Scientist: What surface does the binder cover on this DUF2769 domain-containing protein from an Archaeoglobi archaeon?

Colleague: A mostly helical patch, where aromatic and aliphatic side chains lie among charged ones, many of them arginines. All the structures and binding effects we discuss are computed, not measured.

Scientist: The target sequence is: MRLEELRIEFAKPICICRSCPSYPKDGVAFCRAGKSEREVEKVYCICYRCWIYRTEGLEGEFFCIHGKAKEDIWDKIRKKRED

The starting design, a 72-residue minibinder, is: SYMIEMKMYYGELYNEQGPDGADAELEDALQMMTIEQLEFYLGNAKREKDRSPKIARIYNVLSRVLARKRAQ

The predicted pose of the binder on its target:
């Protein structure tokens, strides 16, 4: 299984997207799975409260609008090792 | 498992450098993590360490890095 697929599968059980006031209802784990296909009404973002966000060192907000997180702590670690 | 990325990373190091090299490389990598991140992984490793010698080694590395960061 590819790393991207693993990240999605581990995000789903702890995802708090369903509790978000901006939740577009067409998926979960947008930070790993990618943006919603629906037009999202911005109310406010709760991604910063998520275990995935905090423990994996995600940056940004409204992943349901902007797409999956670009980099996490493991990406930074792997990049440093390659250098 | 919430340990999957840690285990994948350490496993790659282990296969490339053996256990002592892997421990040293992981210790360096974990310097990039916050105390909160290290505490999260330490708790997960503690639950599994008795079932896996590799996870027991990861646990020991996490413990050392966390102790060092807390002393700063």
């Amino acid at each position: 299984m590819r790393l991207e697929e693993l990240r999605i599968e581990f995000a789903k059980p702890i995802c708090i997207c369903r509790s978000c006031p901006s939740y577009p209802k067409d998926g979960v784990a947008f930070c790993r799975a990618g943006k919603s296909e629906r037009e999202v009404e911005k109310v406010y973002c709760i991604c910063y409260r998520c275990w995935i966000y905090r423990t994996e060192g995600l940056e940004g907000e409204f992943f349901c609008i902007h797409g999956k997180a670009k980099e996490d702590i493991w990406d930074k670690i792997r990049k440093k090792r390659e250098d | 498992s919430y340990m999957i990325e840690m285990k994948m990373y350490y496993g790659e190091l282990y296969n490339e450098q053996g256990p002592d090299g892997a421990d040293a490389e992981l210790e360096d990598a974990l310097q990039m993590m916050t105390i909160e991140q290290l505490e999260f992984y330490l708790g997960n490793a503690k639950r599994e360490k008795d079932r896996s010698p590799k996870i027991a080694r990861i646990y020991n590395v996490l413990s050392r890095v966390l102790a060092r960061k807390r002393a700063q």

Each mutant is compared with the template, the best design so far. How would you categorise F40G, in the binder's third helix?

Colleague: Predicted to be affinity-enhancing, so it becomes the template. Phe40 rests against the target's Thr55, whereas glycine only grazes Thr55 and Trp51, and the binder's Gln37 loses its hydrogen bond to the Thr55 backbone. Those losses don't explain a gain, though the ring may have been crowding the surface.

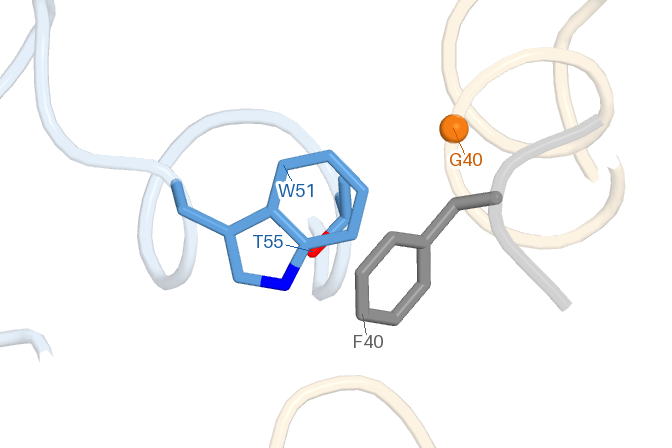
F40G beside target Trp51 and Thr55, with the old side chain gray, the new one orange and target residues blue. Only one of the repeated predictions is pictured each time, with dashes for its possible hydrogen bonds; a bond that most other predictions lack is treated as absent in the text.

Scientist: Is Q17F, in the first helix, likely to make the binder stickier?

Colleague: No, binding is predicted to stay about the same. Glutamine and phenylalanine both just brush the target's Arg81, so the ring seems to have little to bury itself against.

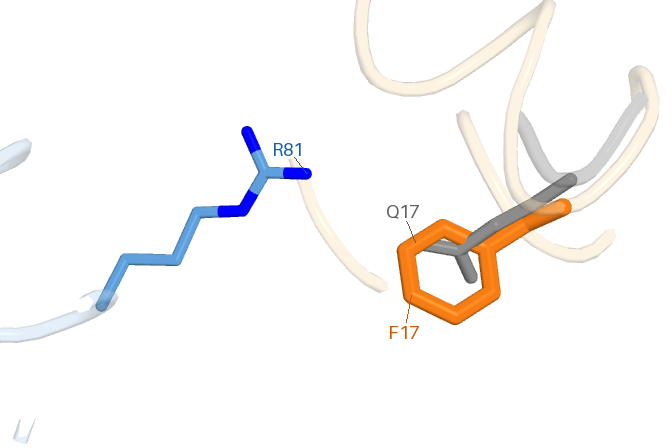
Q17F with target Arg81.

Scientist: Are Y2V and M33E, both in loops, tolerated together?

Colleague: No, predicted affinity falls sharply. In the template, Tyr2 lies against the target's Ile14 and Trp51, and Met33 against its Ile73 and Trp74. The mutant has no reliably placed binding mode. Putting a charge on that hydrophobic patch through Glu33 is a plausible cause, but the two changes can't be separated.

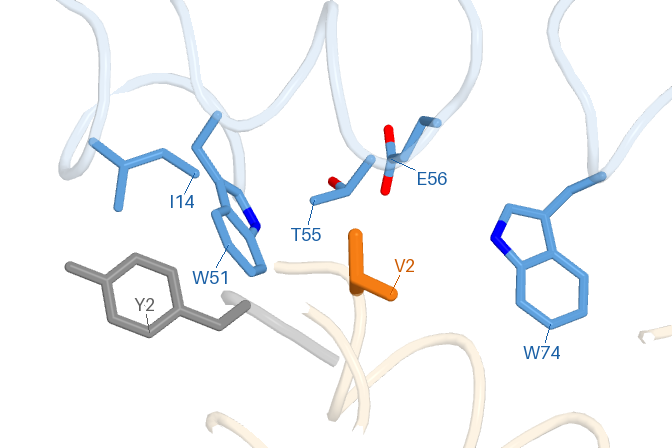
Y2V, with the mutant laid onto the template's pose, near target Ile14, Trp51, Thr55, Glu56 and Trp74.

Scientist: How would you categorise E5L with Y41A?

Colleague: Strongly affinity-reducing in the prediction, with no dependable docking position. The template's Glu5, in the first helix, forms a salt bridge with the target's Arg7 and touches Trp74. Tyr41, in the third, lies against Thr55 and Trp74 and hydrogen-bonds to the latter. Leucine can't pair with arginine, and alanine has neither ring nor hydroxyl, so either loss could matter.

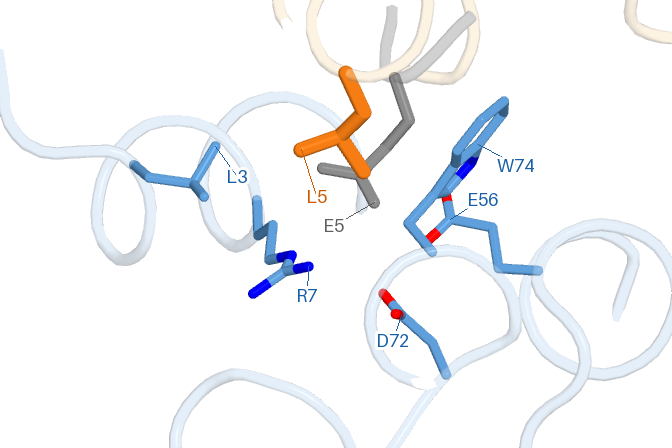
E5L among target Leu3, Arg7, Glu56, Asp72 and Trp74.

Scientist: Is Y9L likely to make it stickier?

Colleague: No, its predicted grip is about unchanged. Tyr9, in the first helix, covers the target's Trp74, Ile77, Arg78 and Arg81, while leucine only skims Trp74, Ile77 and Arg81. Meanwhile Arg78 trades its salt bridge with the binder's Glu12 for one with Glu5, which may offset the thinner packing.

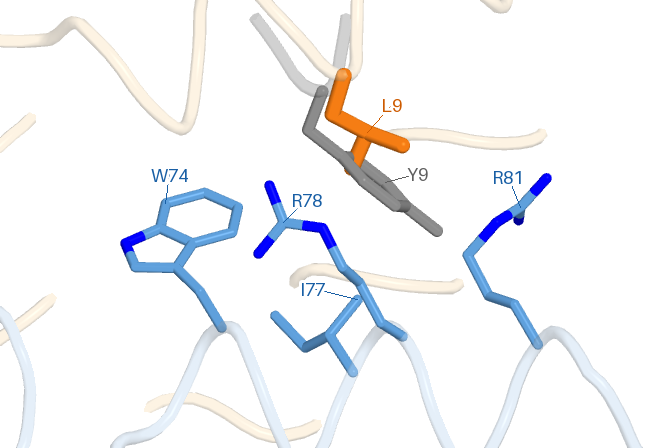
Y9L facing target Trp74, Ile77, Arg78 and Arg81.

Scientist: Is E36A, in the third helix, tolerated?

Colleague: Yes, with computed affinity about the same. Glu36 pairs with the target's Arg54, and alanine makes no lasting contact. Surface salt bridges often add little because water competes for both charges, and that may apply here.

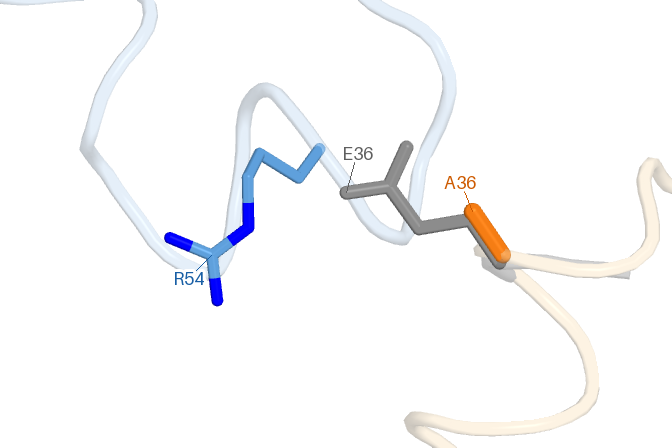
E36A opposite target Arg54.

Scientist: What category does D28Q fall into?

Colleague: Affinity-neutral, as modelled. Position 28 is in the second helix, and neither aspartate nor glutamine holds a contact with the target, so the negative charge looks dispensable.

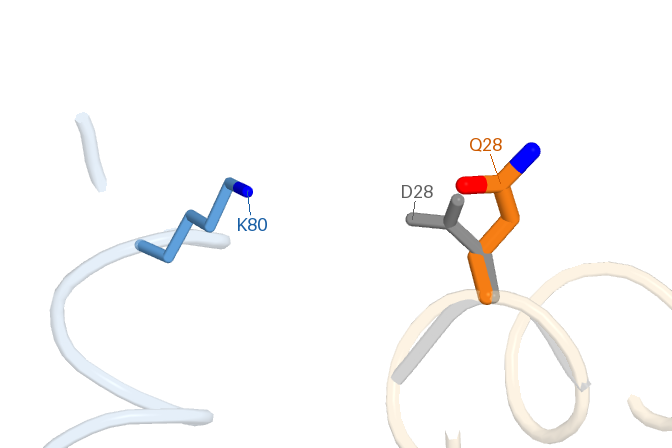
D28Q with target Lys80.

Scientist: Would Y2L with Y9F make it stickier?

Colleague: No, the prediction hardly moves. Leu2 keeps tyrosine's contacts with the target's Ile14 and Trp51, and Phe9 keeps those with Trp74, Ile77, Arg78 and Arg81. Nonpolar packing seems to do the job at both positions without a hydroxyl.

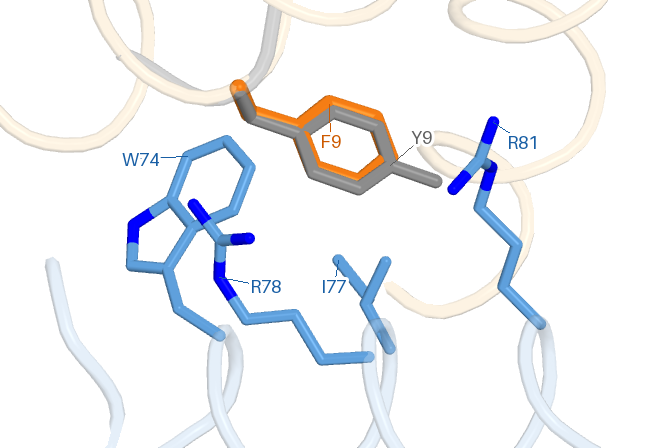
Y9F against target Trp74, Ile77, Arg78 and Arg81.

Scientist: Does the binder tolerate D28H?

Colleague: Yes, with no clear shift in predicted affinity. Histidine offers a ring and hydrogen-bonding groups, but like aspartate it finds no regular partner on the target.

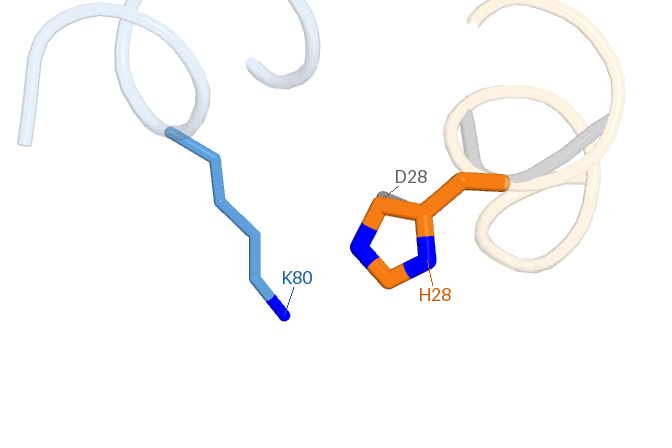
D28H with target Lys80.

Scientist: How would you classify Y2S with E12Q?

Colleague: Predicted to be affinity-neutral. Serine gives up tyrosine's packing, making only glancing contact with the target's Ile14, Trp51 and Glu56. Gln12, in the first helix, loses the salt bridge to Arg78, but the binder's Glu5 picks it up. Position 2 apparently needs little bulk, which points further toward M33E as the trouble in the Y2V pair, without proving it.

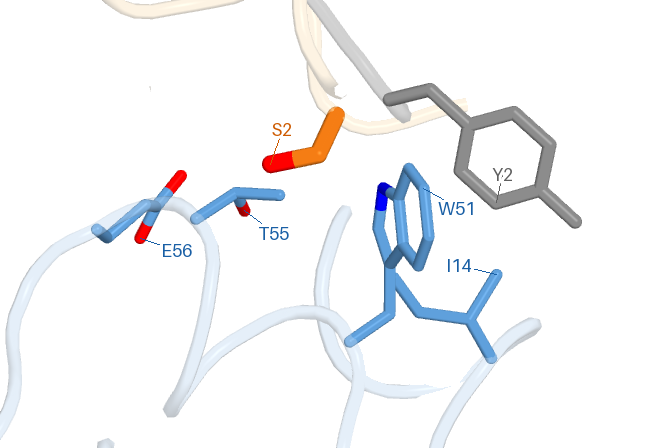
Y2S near target Ile14, Trp51, Thr55 and Glu56.

Scientist: Is E5R likely to make it stickier?

Colleague: No, it's predicted to be less sticky. Glu5 pairs with the target's Arg7 but sits near the like charges of Glu56 and Asp72. Arginine reverses that, pairing with Asp72 but approaching the target's Arg7 and Arg32. It still touches Trp74 and adds Leu3. Elsewhere, the binder's Tyr2 and Tyr41 gain contacts with Glu56, while Tyr9 loses Arg78. I infer that complementing the arginines matters more here than avoiding the acids.

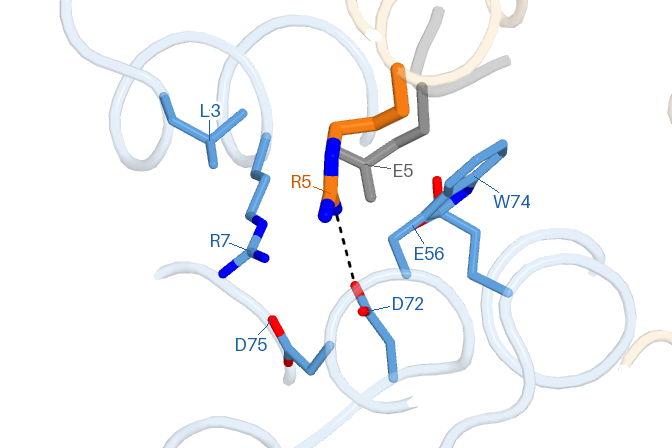
E5R among target Leu3, Arg7, Glu56, Asp72, Trp74 and Asp75.

Scientist: Is A29V, in the second helix, tolerated?

Colleague: Yes, affinity is expected to hold about level. Both side chains sit against the target's Ile77, and the binder's Gln37 regains its hydrogen bond to the Thr55 backbone. There seems to be room for valine but no clear reward, so the template keeps alanine.

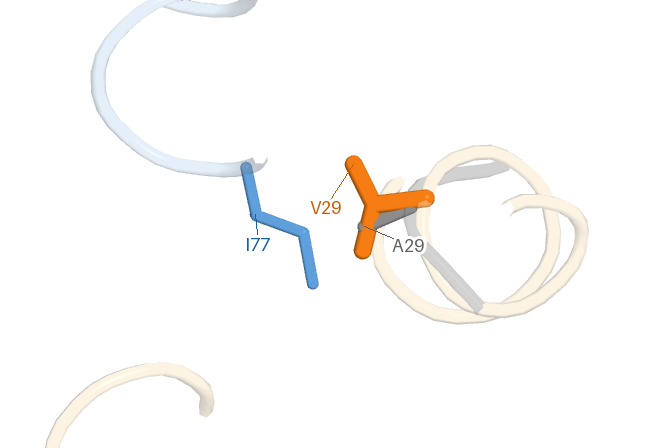
A29V against target Ile77.

Scientist: How would you categorise E5N with L13Q, both in the first helix?

Colleague: Heavily affinity-reducing, by prediction, and the binder docks differently. Glu5's contacts with the target's Arg7 and Trp74 disappear, as does Leu13's packing against Arg81. Neither amide settles on a partner. That fits a need for negative charge at position 5, though losing the hydrophobic leucine could also be responsible.

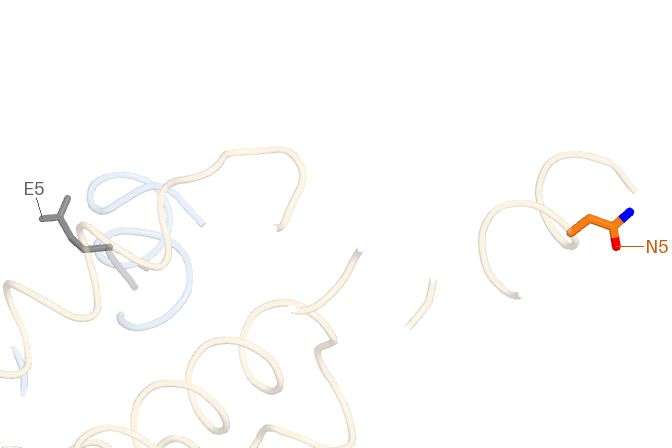
E5N, with the old binder laid onto the new pose and no target residue close enough to draw.

Scientist: Might D28S make it stickier?

Colleague: No, modelled binding is much the same. Serine, like aspartate, has no persistent contact with the target. Size and charge here seem to matter little among the polar residues tried.

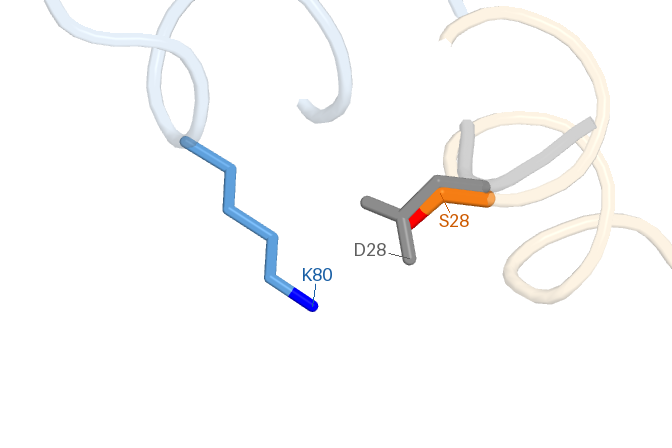
D28S with target Lys80.

Scientist: Is Y9F tolerated together with N44D?

Colleague: Yes, and predicted affinity even improves, making this the new template. Phe9 keeps the target's Trp74, Ile77 and Arg81 but leaves Arg78. Asp44, in the third helix, rests on Trp51 as asparagine did. The binder's Glu5 gains a salt bridge to Arg78, and Tyr41 gains packing on Trp51 and a hydrogen bond to Glu56, while Glu12 and Glu16 lose their bridges to Arg78 and Arg81. The benefit may come from that rearrangement. Y9F was neutral alongside Y2L, but neither change appears alone, so neither gets sole credit.

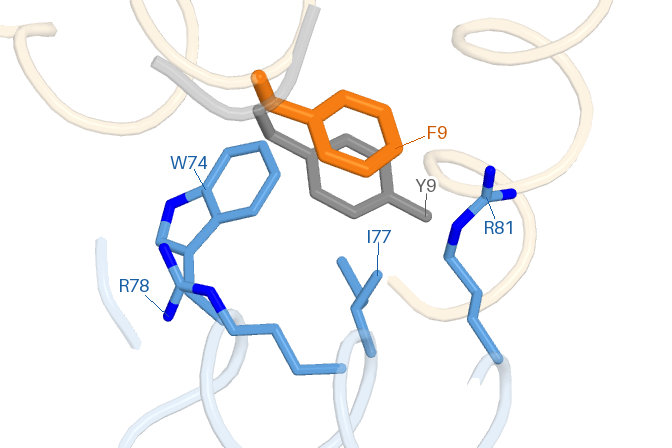
Y9F beside target Trp74, Ile77, Arg78 and Arg81.

Scientist: How would you categorise I4W, in the first helix?

Colleague: Predicted to be affinity-enhancing, and it's carried forward. Isoleucine reaches only the target's Phe10, whereas tryptophan spans Leu3, Leu6, Arg7 and Phe10. The binder's Glu5 and Met8 give up their contacts with Leu3 and Leu6, respectively. The broad indole probably covers this largely nonpolar helical face better than the smaller side chains did together.

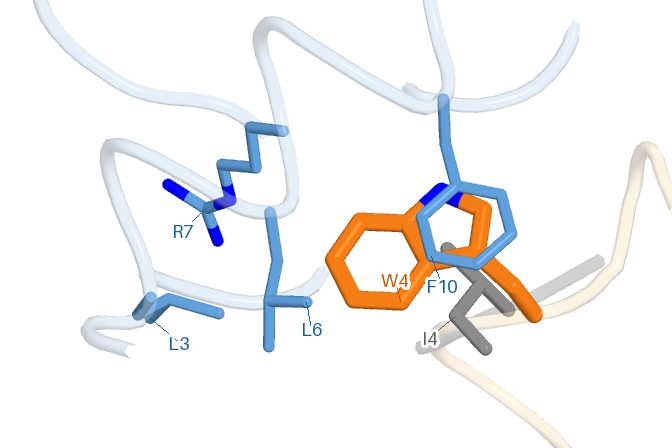
I4W against target Leu3, Leu6, Arg7 and Phe10.

Scientist: Which design comes out best overall?

Colleague: That last mutant, which carries I4W, Y9F, F40G and N44D. It's predicted to bind far better than the starting design, with a confidently modelled interface.

Its sequence is: SYMWEMKMFYGELYNEQGPDGADAELEDALQMMTIEQLEGYLGDAKREKDRSPKIARIYNVLSRVLARKRAQ

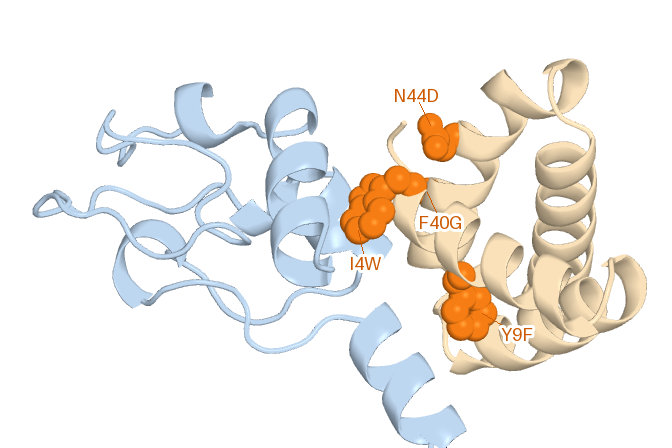
The final complex, with the target pale blue, the binder pale orange and side chains that differ from the start as orange spheres.

Scientist: So what does this target want from a binder?

Colleague: The predictions favor hydrophobic cover around the target's Trp74 and Ile77, supplied by the binder's Met6, Phe9, Ala29, Met32, Met33 and Tyr41, whose hydroxyl also hydrogen-bonds to Glu56 and Trp74. They favor a large aromatic at position 4, over the target's Leu3, Leu6 and Phe10, and glutamate at 5, between its Arg7 and Arg78. Glycine beats phenylalanine at 40, and Phe9 with Asp44 helps as a pair.

Binder positions 2, 12, 17, 28 and 36 look more forgiving, and 9 also accepts leucine. Avoid a positive charge at 5. Be wary too of charging Met33, trimming Tyr41 or making Leu13 polar, though each of those large predicted losses came with a second change.